# Interface substitutions in a minibinder designed against a plant phosphatase

The target is a protein-serine/threonine phosphatase from flowering plants (Mesangiospermae), and the sequence shown may be one domain of it. The binding site comprises largely hydrophobic β-strands and their flanking helices and loops. The binder has 63 residues. Its second and fourth strands pair with target strands, and its helix lies against a target helix.

Target sequence: MDCPQPDIWTEPENAIRKAYRLMDTNILEQAIDLGKGGSTAVTAILINCQKLVIANVGDSRAVISKNDVAKQLSVDHEPASERESIENRGGFVSNFPGDVARVDGQLAVARAFGDKSLKKHLTSEPDVSIETIDEDTDLIILASDGLWKVMSNQEAVDAIKGIKDARSAAKHLTEEAVKRNSKDDISIIVVKF

Starting binder sequence: GLEMDVKMGGRRIRVAGISDKKDISPAFKYIEKNNDLLLVMVVTPKMAKELVDKVAEELKKLQ

Folding the sequences together gives this model.
Amino acid sequence: MDCPQPDIWTEPENAIRKAYRLMDTNILEQAIDLGKGGSTAVTAILINCQKLVIANVGDSRAVISKNDVAKQLSVDHEPASERESIENRGGFVSNFPGDVARVDGQLAVARAFGDKSLKKHLTSEPDVSIETIDEDTDLIILASDGLWKVMSNQEAVDAIKGIKDARSAAKHLTEEAVKRNSKDDISIIVVKF
Amino acid sequence: GLEMDVKMGGRRIRVAGISDKKDISPAFKYIEKNNDLLLVMVVTPKMAKELVDKVAEELKKLQ
């Protein structure tokens, strides 16, 4: 039995996976690959404030708070944890002294969009999770690893649970990561309910 | 920084994004149609708006 296009309400996982595949295809078709690096994305889709779809390609992360308890919703895609998949595609993972693990000696992430030079050894297939938004849901944090390398999930939730203004909360997390000498770029979105 | 304050499904939602560098962007887009959608993305590197707009286009086709 053939189904029509996936509906975000009834088949949210299939819908976002299709959107990601089409995104990657469009990026590759429109980009001239002169050795450009890929792009990562962590995505949250709130559907009528009832359903939350998290999709992740890369080493950014999404965390939800329910009754002030942090729960990680995404899986970080790092070369070390994706080694078997990369090697099965014919790539390798190196980790030279003083450096992070890299795919084919170059890319420090294990999944990405639009990196034509490493495409056969990478995938843009997301890990997807589905969560229900309910009255216990306090906030969501999406952030690059510039935050997560210096703060745990529960630390980040605890740091902002008393800050009602979402901009002030995001600013506070950014400032804390800088104070903790984060070595990576910091990008943060806070969603407050 | 980017920020948004919306009501969705009878609930107030406040969203804000901050980045310490221009090449990593938070991005979000509210799509008000049959079923309200809020799309939120952190994208590294610098394609956040294009990715958000493209994902929004594809999701609209699936509603």
């Amino acid at each position: 039995m053939d189904c029509p296009q996936p509906d975000i309400w009834t088949e949210p996982e299939n819908a976002i996976r299709k959107a990601y595949r089409l995104m990657d295809t469009n990026i590759l078709e429109q980009a001239i690959d002169l050795g450009k690096g890929g792009s990562t994305a962590v995505t949250a889709i709130l559907i009528n404030c009832q359903k939350l779809v998290i999709a992740n390609v890369g080493d950014s992360r999404a965390v939800i708070s329910k009754n002030d308890v942090a729960k990680q919703l995404s899986v970080d895609h790092e070369p070390a944890s994706e080694r078997e998949s990369i090697e099965n595609r014919g790539g390798f993972v190196s980790n030279f002294p003083g450096d992070v693990a890299r795919v084919d000696g170059q890319l420090a992430v294990a999944r990405a969009f639009g990196d034509k030079s490493l495409k056969k050894h990478l995938t843009s297939e997301p890990d997807v999770s589905i969560e229900t938004i309910d009255e216990d849901t306090d906030l969501i944090i999406l952030a690059s690893d510039g935050l997560w390398k210096v703060m745990s999930n529960q630390e980040a939730v605890d740091a902002i649970k008393g800050i009602k203004d979402a901009r002030s909360a995001a600013k506070h997390l950014t400032e804390e990561a800088v104070k903790r000498n984060s070595k990576d770029d910091i990008s943060i979105i806070v969603v407050k309910f | 920084g980017l920020e948004m304050d919306v009501k969705m499904g009878g609930r107030r939602i406040r969203v804000a994004g901050i980045s310490d560098k221009k090449d990593i962007s938070p991005a979000f887009k509210y799509i008000e149609k049959n079923n309200d959608l809020l799309l939120v993305m952190v994208v590294t590197p610098k394609m956040a708006k294009e990715l958000v707009d493209k994902v929004a286009e594809e999701l609209k086709k699936l509603q």

All structures and outcomes here are computed predictions rather than measurements, and real binding may differ. Each round modifies the parent sequence, meaning the best design so far, and substitutions are carried forward only where stated.

## The binder's strands

Round 1 tests S25A in the third strand, where binder Ser25 only grazes target Ser187. Our model estimates that the substitution greatly diminishes binding. The variant cannot be placed reliably on the target, and the serine's marginal contact does not explain so large an effect.

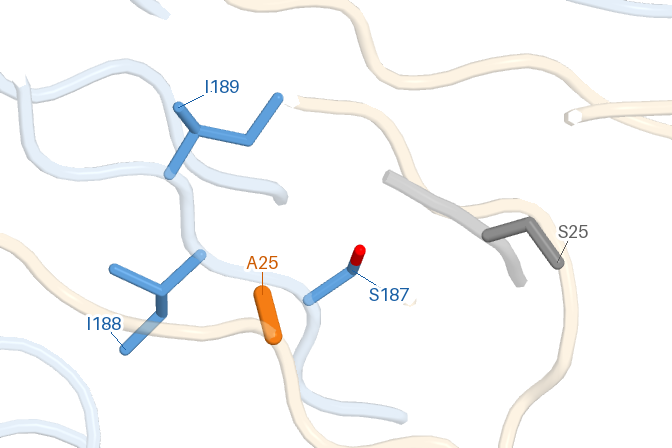
S25A overlaid on the parent pose, with the old side chain in gray, the new one in orange, and target Ser187, Ile188 and Ile189 in blue. These views use one predicted model apiece and draw its polar contacts as dashes; a bond that most other predictions lack is treated as absent in the text.

Round 2 introduces A27W on the same strand, where binder Ala27 is just within reach of target Ile189. The variant is predicted to bind about as strongly as the parent sequence. Tryptophan likewise only brushes Ile189, suggesting that its bulk stays mostly outside the interface.

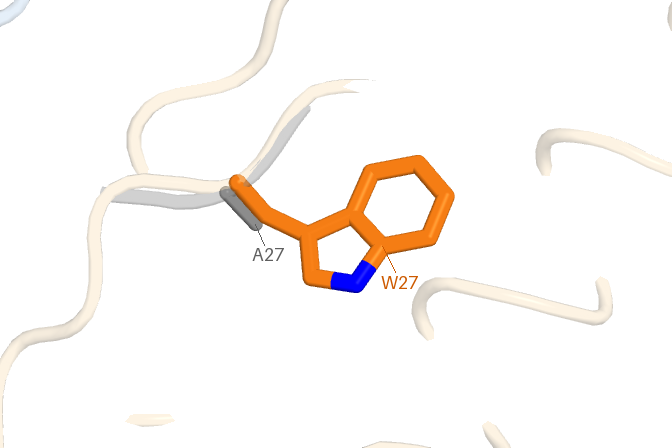
A27W, with no target residue near enough to be drawn.

Round 3 tests L38P in the fourth strand. Binder Leu38 rests against target Leu46, and their backbones are hydrogen bonded. With L38P, predicted binding weakens sharply, and no dependable pose emerges. Proline lacks an amide hydrogen and restricts the backbone, so it probably disrupts strand pairing.

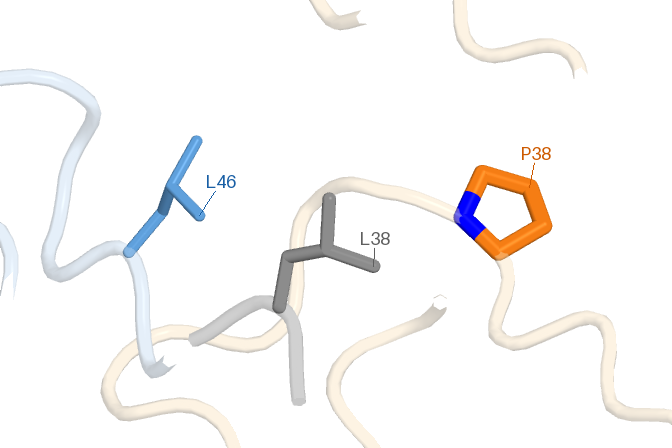
L38P overlaid on the parent pose, beside target Leu46.

Round 4 makes S19T at the end of the second strand, where binder Ser19 contacts target Ser187. Modeling suggests that the binder loses much of its affinity. Its placement becomes uncertain, so crowding by threonine's extra methyl group is only a possible cause.

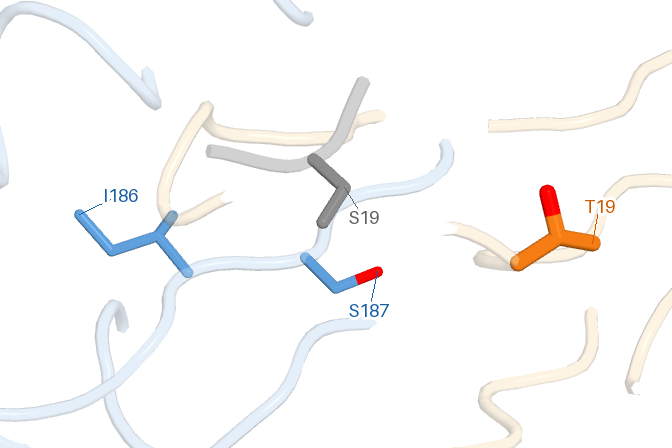
S19T overlaid on the parent pose, near target Ile186 and Ser187.

Round 5 tests R14M. Binder Arg14, in the second strand, pairs with and lies against target Lys192, and hydrogen bonds to the backbone of target Lys164 and Phe193. In the R14M variant, the modeled interaction is greatly weakened, and no reliable complex is obtained. Methionine cannot donate arginine's side-chain hydrogen bonds, which may anchor this strand.

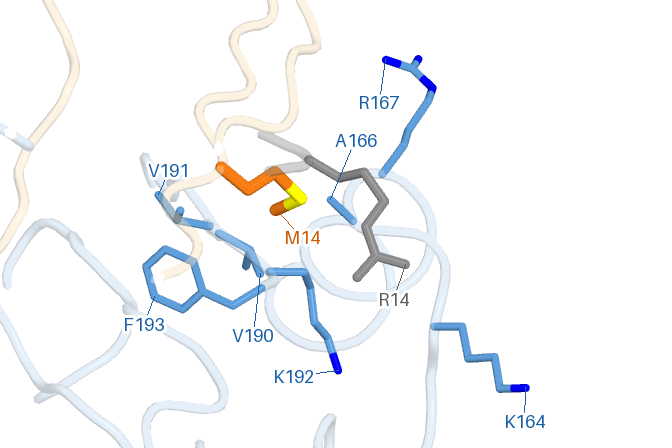
R14M overlaid on the parent pose, near target Lys164, Lys192 and Phe193.

Round 6 makes R12K in the same strand, where binder Arg12 skims target Lys192 and Phe193. Introduced into this binder, R12K is a large improvement for predicted binding, and it is carried forward. Lysine touches those residues just as lightly, so local contacts do not explain the gain. The effect may be indirect: binder Phe28 now meets target Ile189, and binder Asn35 gains contact with target Ile8 and a hydrogen bond to target Asn48, although other contacts are lost.

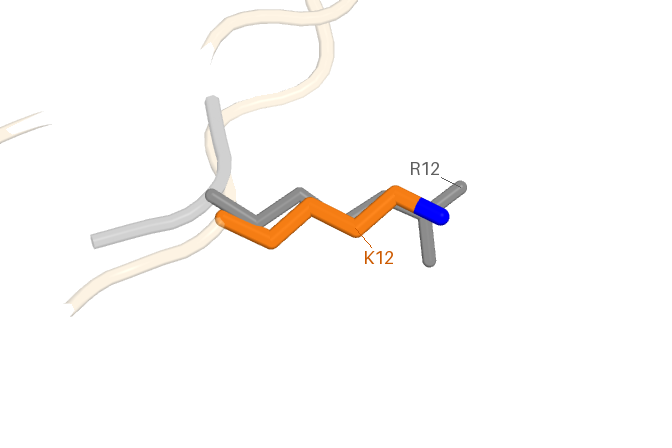
R12K, with no target residue close enough to appear.

## The helix, the sheet and a connecting loop

Round 7 tests M47E in the binder helix, where Met47 lies against target Met23, Ile27, Ile32 and Leu34. Our model estimates that the substitution diminishes binding. Glutamate keeps only glancing contact with Ile32 and Leu34, probably because a carboxylate is poorly suited to this nonpolar patch.

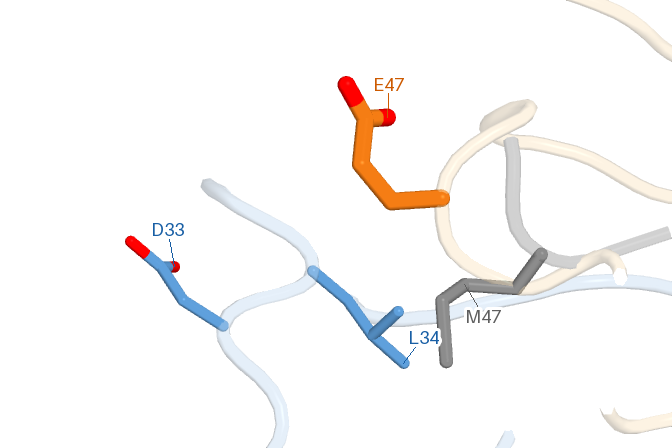
M47E near target Asp33 and Leu34, with the parent binder overlaid on the new pose.

Round 8 combines M8Y and V40L. Binder Met8, in the first strand, touches target Leu46, Asn48 and Cys49, while binder Val40, in the fourth, pairs with target Ala44 and packs among Ala44, Leu142 and Ile189. The variant is predicted to bind far less strongly than the parent sequence. The tyrosine hydrogen bonds to the Asn48 backbone but leaves Leu46, and the leucine keeps the pairing but packs only against Ile189. Either larger side chain may fit poorly, and their effects cannot be separated.

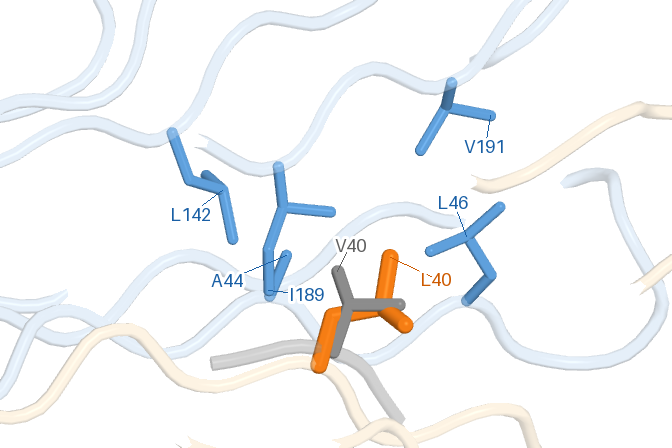
V40L among target Ala44, Leu46, Leu142, Ile189 and Val191.

Round 9 makes N35G in the loop before the fourth strand. Binder Asn35 contacts target Ile8, Trp9 and Asn48, hydrogen bonding to Trp9 and Asn48. With N35G, computed binding weakens severely. Glycine hardly reaches Trp9 and Asn48, and removing the amide side chain probably both unfastens the loop and makes it more flexible.

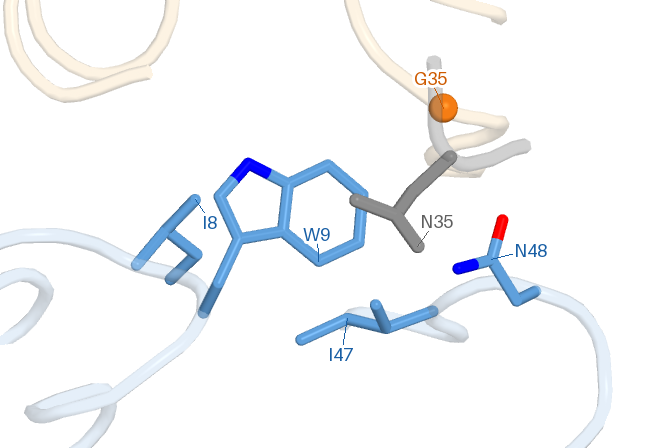
N35G beside target Ile8, Trp9, Ile47 and Asn48.

Round 10 tests L51G in the helix, where binder Leu51 sits against target Tyr20, Met23 and Phe113. Modeling suggests a large loss of affinity. Only a faint contact with Met23 remains. Glycine likely leaves this hydrophobic surface uncovered and may also destabilize the helix.

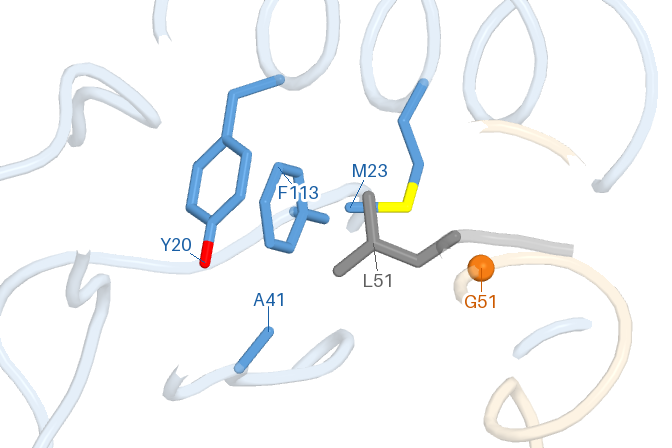
L51G facing target Tyr20, Met23, Ala41 and Phe113.

Round 11 pairs V40A with E58D. Binder Val40 packs among target Ala44, Leu142 and Ile189, while Glu58 in the binder helix touches target Ala15, Lys18 and Ala19 and forms a salt bridge with Lys18. In this variant, the predicted interaction is weakened. Alanine retains the backbone pairing but packs only against Ile189, and aspartate loses the salt bridge, merely grazing target Ala19 and Leu22. Reduced reach at either position could be responsible.

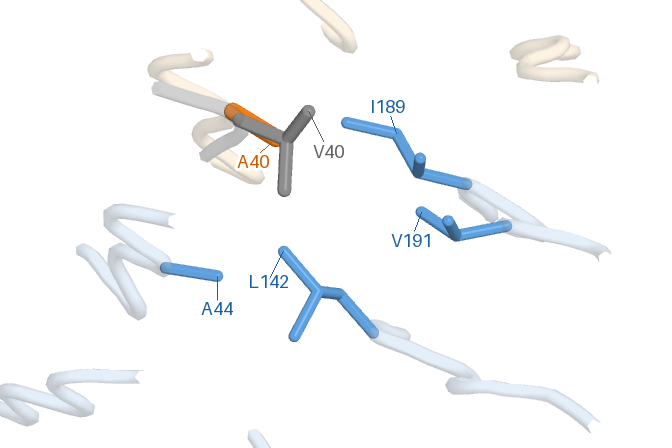
V40A among target Ala44, Leu142, Ile189 and Val191.

Round 12 combines L37A and L59E. Binder Leu37, in the fourth strand, contacts target Ile8 and Ile47, and binder Leu59, in the helix, contacts target Ile8 and Ile45. Together, the substitutions are a major setback for predicted binding. Alanine touches target Trp9 and Ile47, while glutamate has no persistent partner. Both positions let go of Ile8, suggesting a loss of hydrophobic packing that cannot be assigned to either alone.

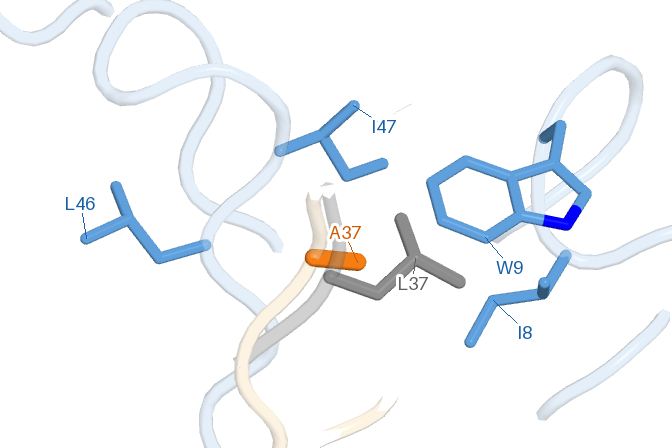
L37A near target Ile8, Trp9, Leu46 and Ile47.

## Side-chain packing along the paired strands and helices

Round 13 makes I13V in the second strand, where binder Ile13 touches target Cys49 and Phe193. Our model estimates that binding is essentially unchanged. Valine keeps Phe193 but loses Cys49, so that contact appears to contribute little from this position.

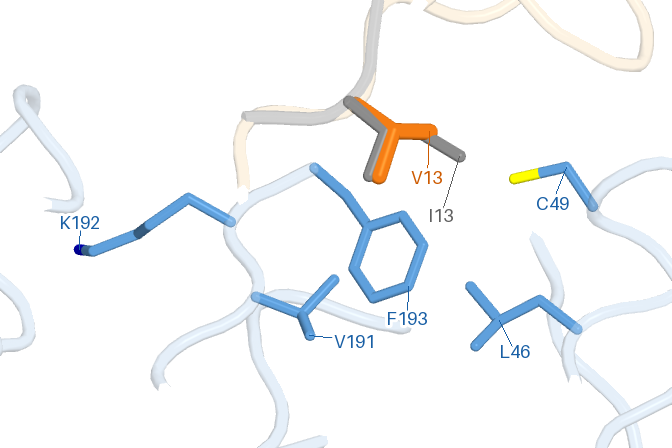
I13V with nearby target residues, including Cys49 and Phe193.

Round 14 introduces K54L and V55I in the helix. Binder Lys54 contacts target Ala19 and Leu22, and binder Val55 contacts target Ala19 and Tyr20. The variant is predicted to bind more strongly than the parent sequence, and both substitutions are carried forward. Leucine adds target Met23, while isoleucine keeps Ala19 and exchanges Tyr20 for target Thr43. A more hydrophobic helix face plausibly suits this surface, although neither substitution can be credited separately.

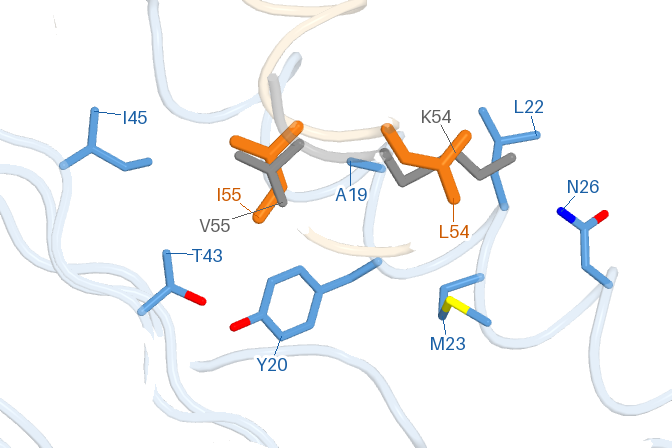
K54L and V55I facing target Ala19, Tyr20, Leu22, Met23 and Thr43.

Round 15 combines I24K and M47E. In the new parent sequence, loop residue Ile24 touches target Ser144, and binder Met47 touches target Met23, Ser39, Thr40 and Phe113. With these substitutions, predicted binding weakens greatly. Neither new side chain holds a stable contact, and the binder shifts on the target. Replacing packed nonpolar groups with charges probably favors their exposure to water.

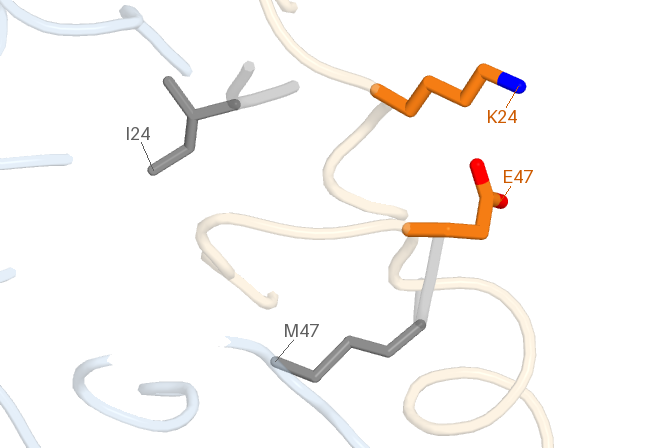
I24K and M47E, with the parent binder overlaid on the new pose and no target residue close enough to draw.

Round 16 pairs A27P with V40A. Binder Ala27 lightly touches target Ile189, and binder Val40 retains its pairing with target Ala44 and its packing against Ala44, Leu142 and Ile189. Modeling suggests that the binder loses affinity. Proline remains peripheral, while the new alanine loses the backbone hydrogen bond and only skims target Val42, Thr43 and Ile189. An underfilled pocket would agree with round 11, but proline may also distort the third strand.

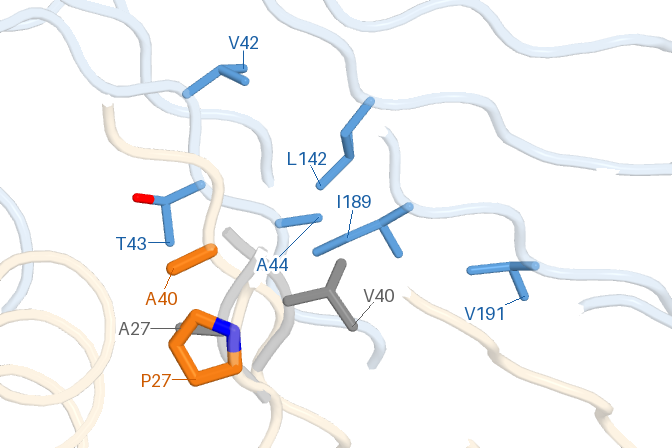
A27P and V40A with target Val42, Thr43, Ala44, Leu142 and Ile189.

Round 17 makes L37I and L38A. Binder Leu37 contacts target Ile8 and Ile47, and binder Leu38 pairs with and rests against target Leu46. Introduced together, they are a roughly neutral change for predicted binding. Isoleucine keeps Ile8 but loses Ile47, and alanine preserves both the packing and the backbone hydrogen bond with Leu46. Set beside L38P, this suggests that binder position 38 depends more on its backbone than on side-chain size.

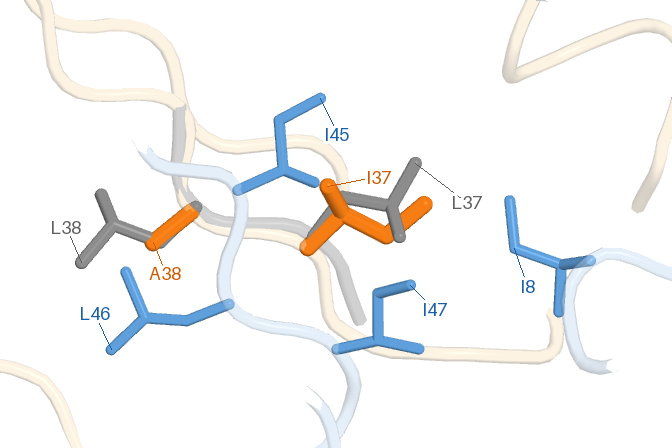
L37I and L38A beside target Ile8, Ile45, Leu46 and Ile47.

Round 18 applies M47E alone to the current parent sequence, whose Met47 contacts target Met23, Ser39, Thr40 and Phe113. In this variant, the modeled interaction is weakened. Glutamate contacts only target Leu34, which binder Lys46 no longer touches. As in round 7, a charge seems unable to replace methionine's packing, and the larger loss in round 15 suggests that I24K adds a penalty there.

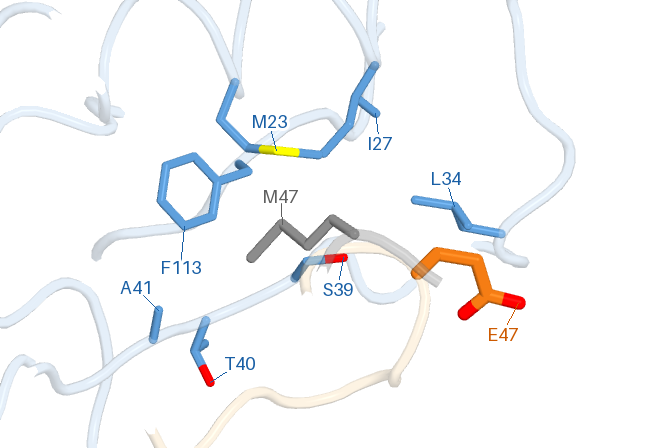
M47E near target Met23, Leu34, Ser39, Thr40 and Phe113.

## The whole interface

The best design comes from round 14 and carries R12K, K54L and V55I. Its interface is modeled with confidence, and its predicted binding is far better than that of the starting design.

Final binder sequence: GLEMDVKMGGRKIRVAGISDKKDISPAFKYIEKNNDLLLVMVVTPKMAKELVDLIAEELKKLQ

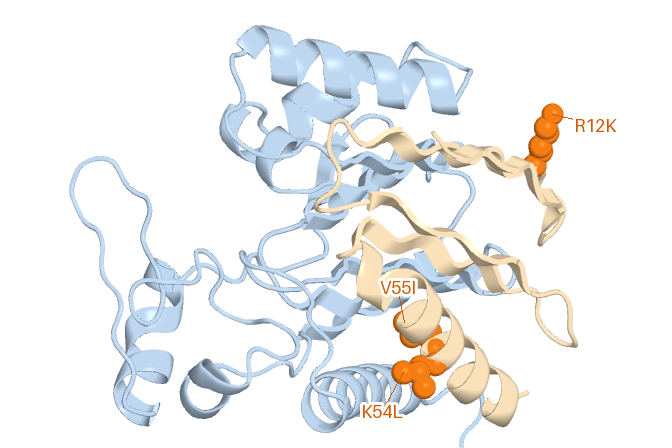
The final complex, with the target in pale blue, the binder in pale orange and the side chains changed by R12K, K54L and V55I as orange spheres.

The predictions favor a binder that pairs its backbone with the target strands, through positions 14, 16 and 18 on one side and 38, 40 and 42 on the other. Valine appears well sized at position 40, although its alternatives occur only alongside other substitutions. Binder Arg14 and Asn35 seem to act as polar anchors. Lysine is favored over arginine at position 12, and serine is favored at 19 and 25, for reasons the contacts leave unclear.

On the binder helix, the predictions favor substantial nonpolar side chains: Met47 and Leu51 around target Met23, and the Leu54 and Ile55 pair around target Ala19. Combined substitutions give more tentative support to hydrophobic residues at binder positions 8, 24, 37 and 59, and to a glutamate at 58 that reaches target Lys18. Valine at 13, tryptophan at 27, and isoleucine at 37 with alanine at 38 are tolerated without predicted gain. The predictions disfavor proline in a pairing strand, charges on hydrophobic surfaces, and substitutions that remove a polar anchor or a well-packed helix side chain.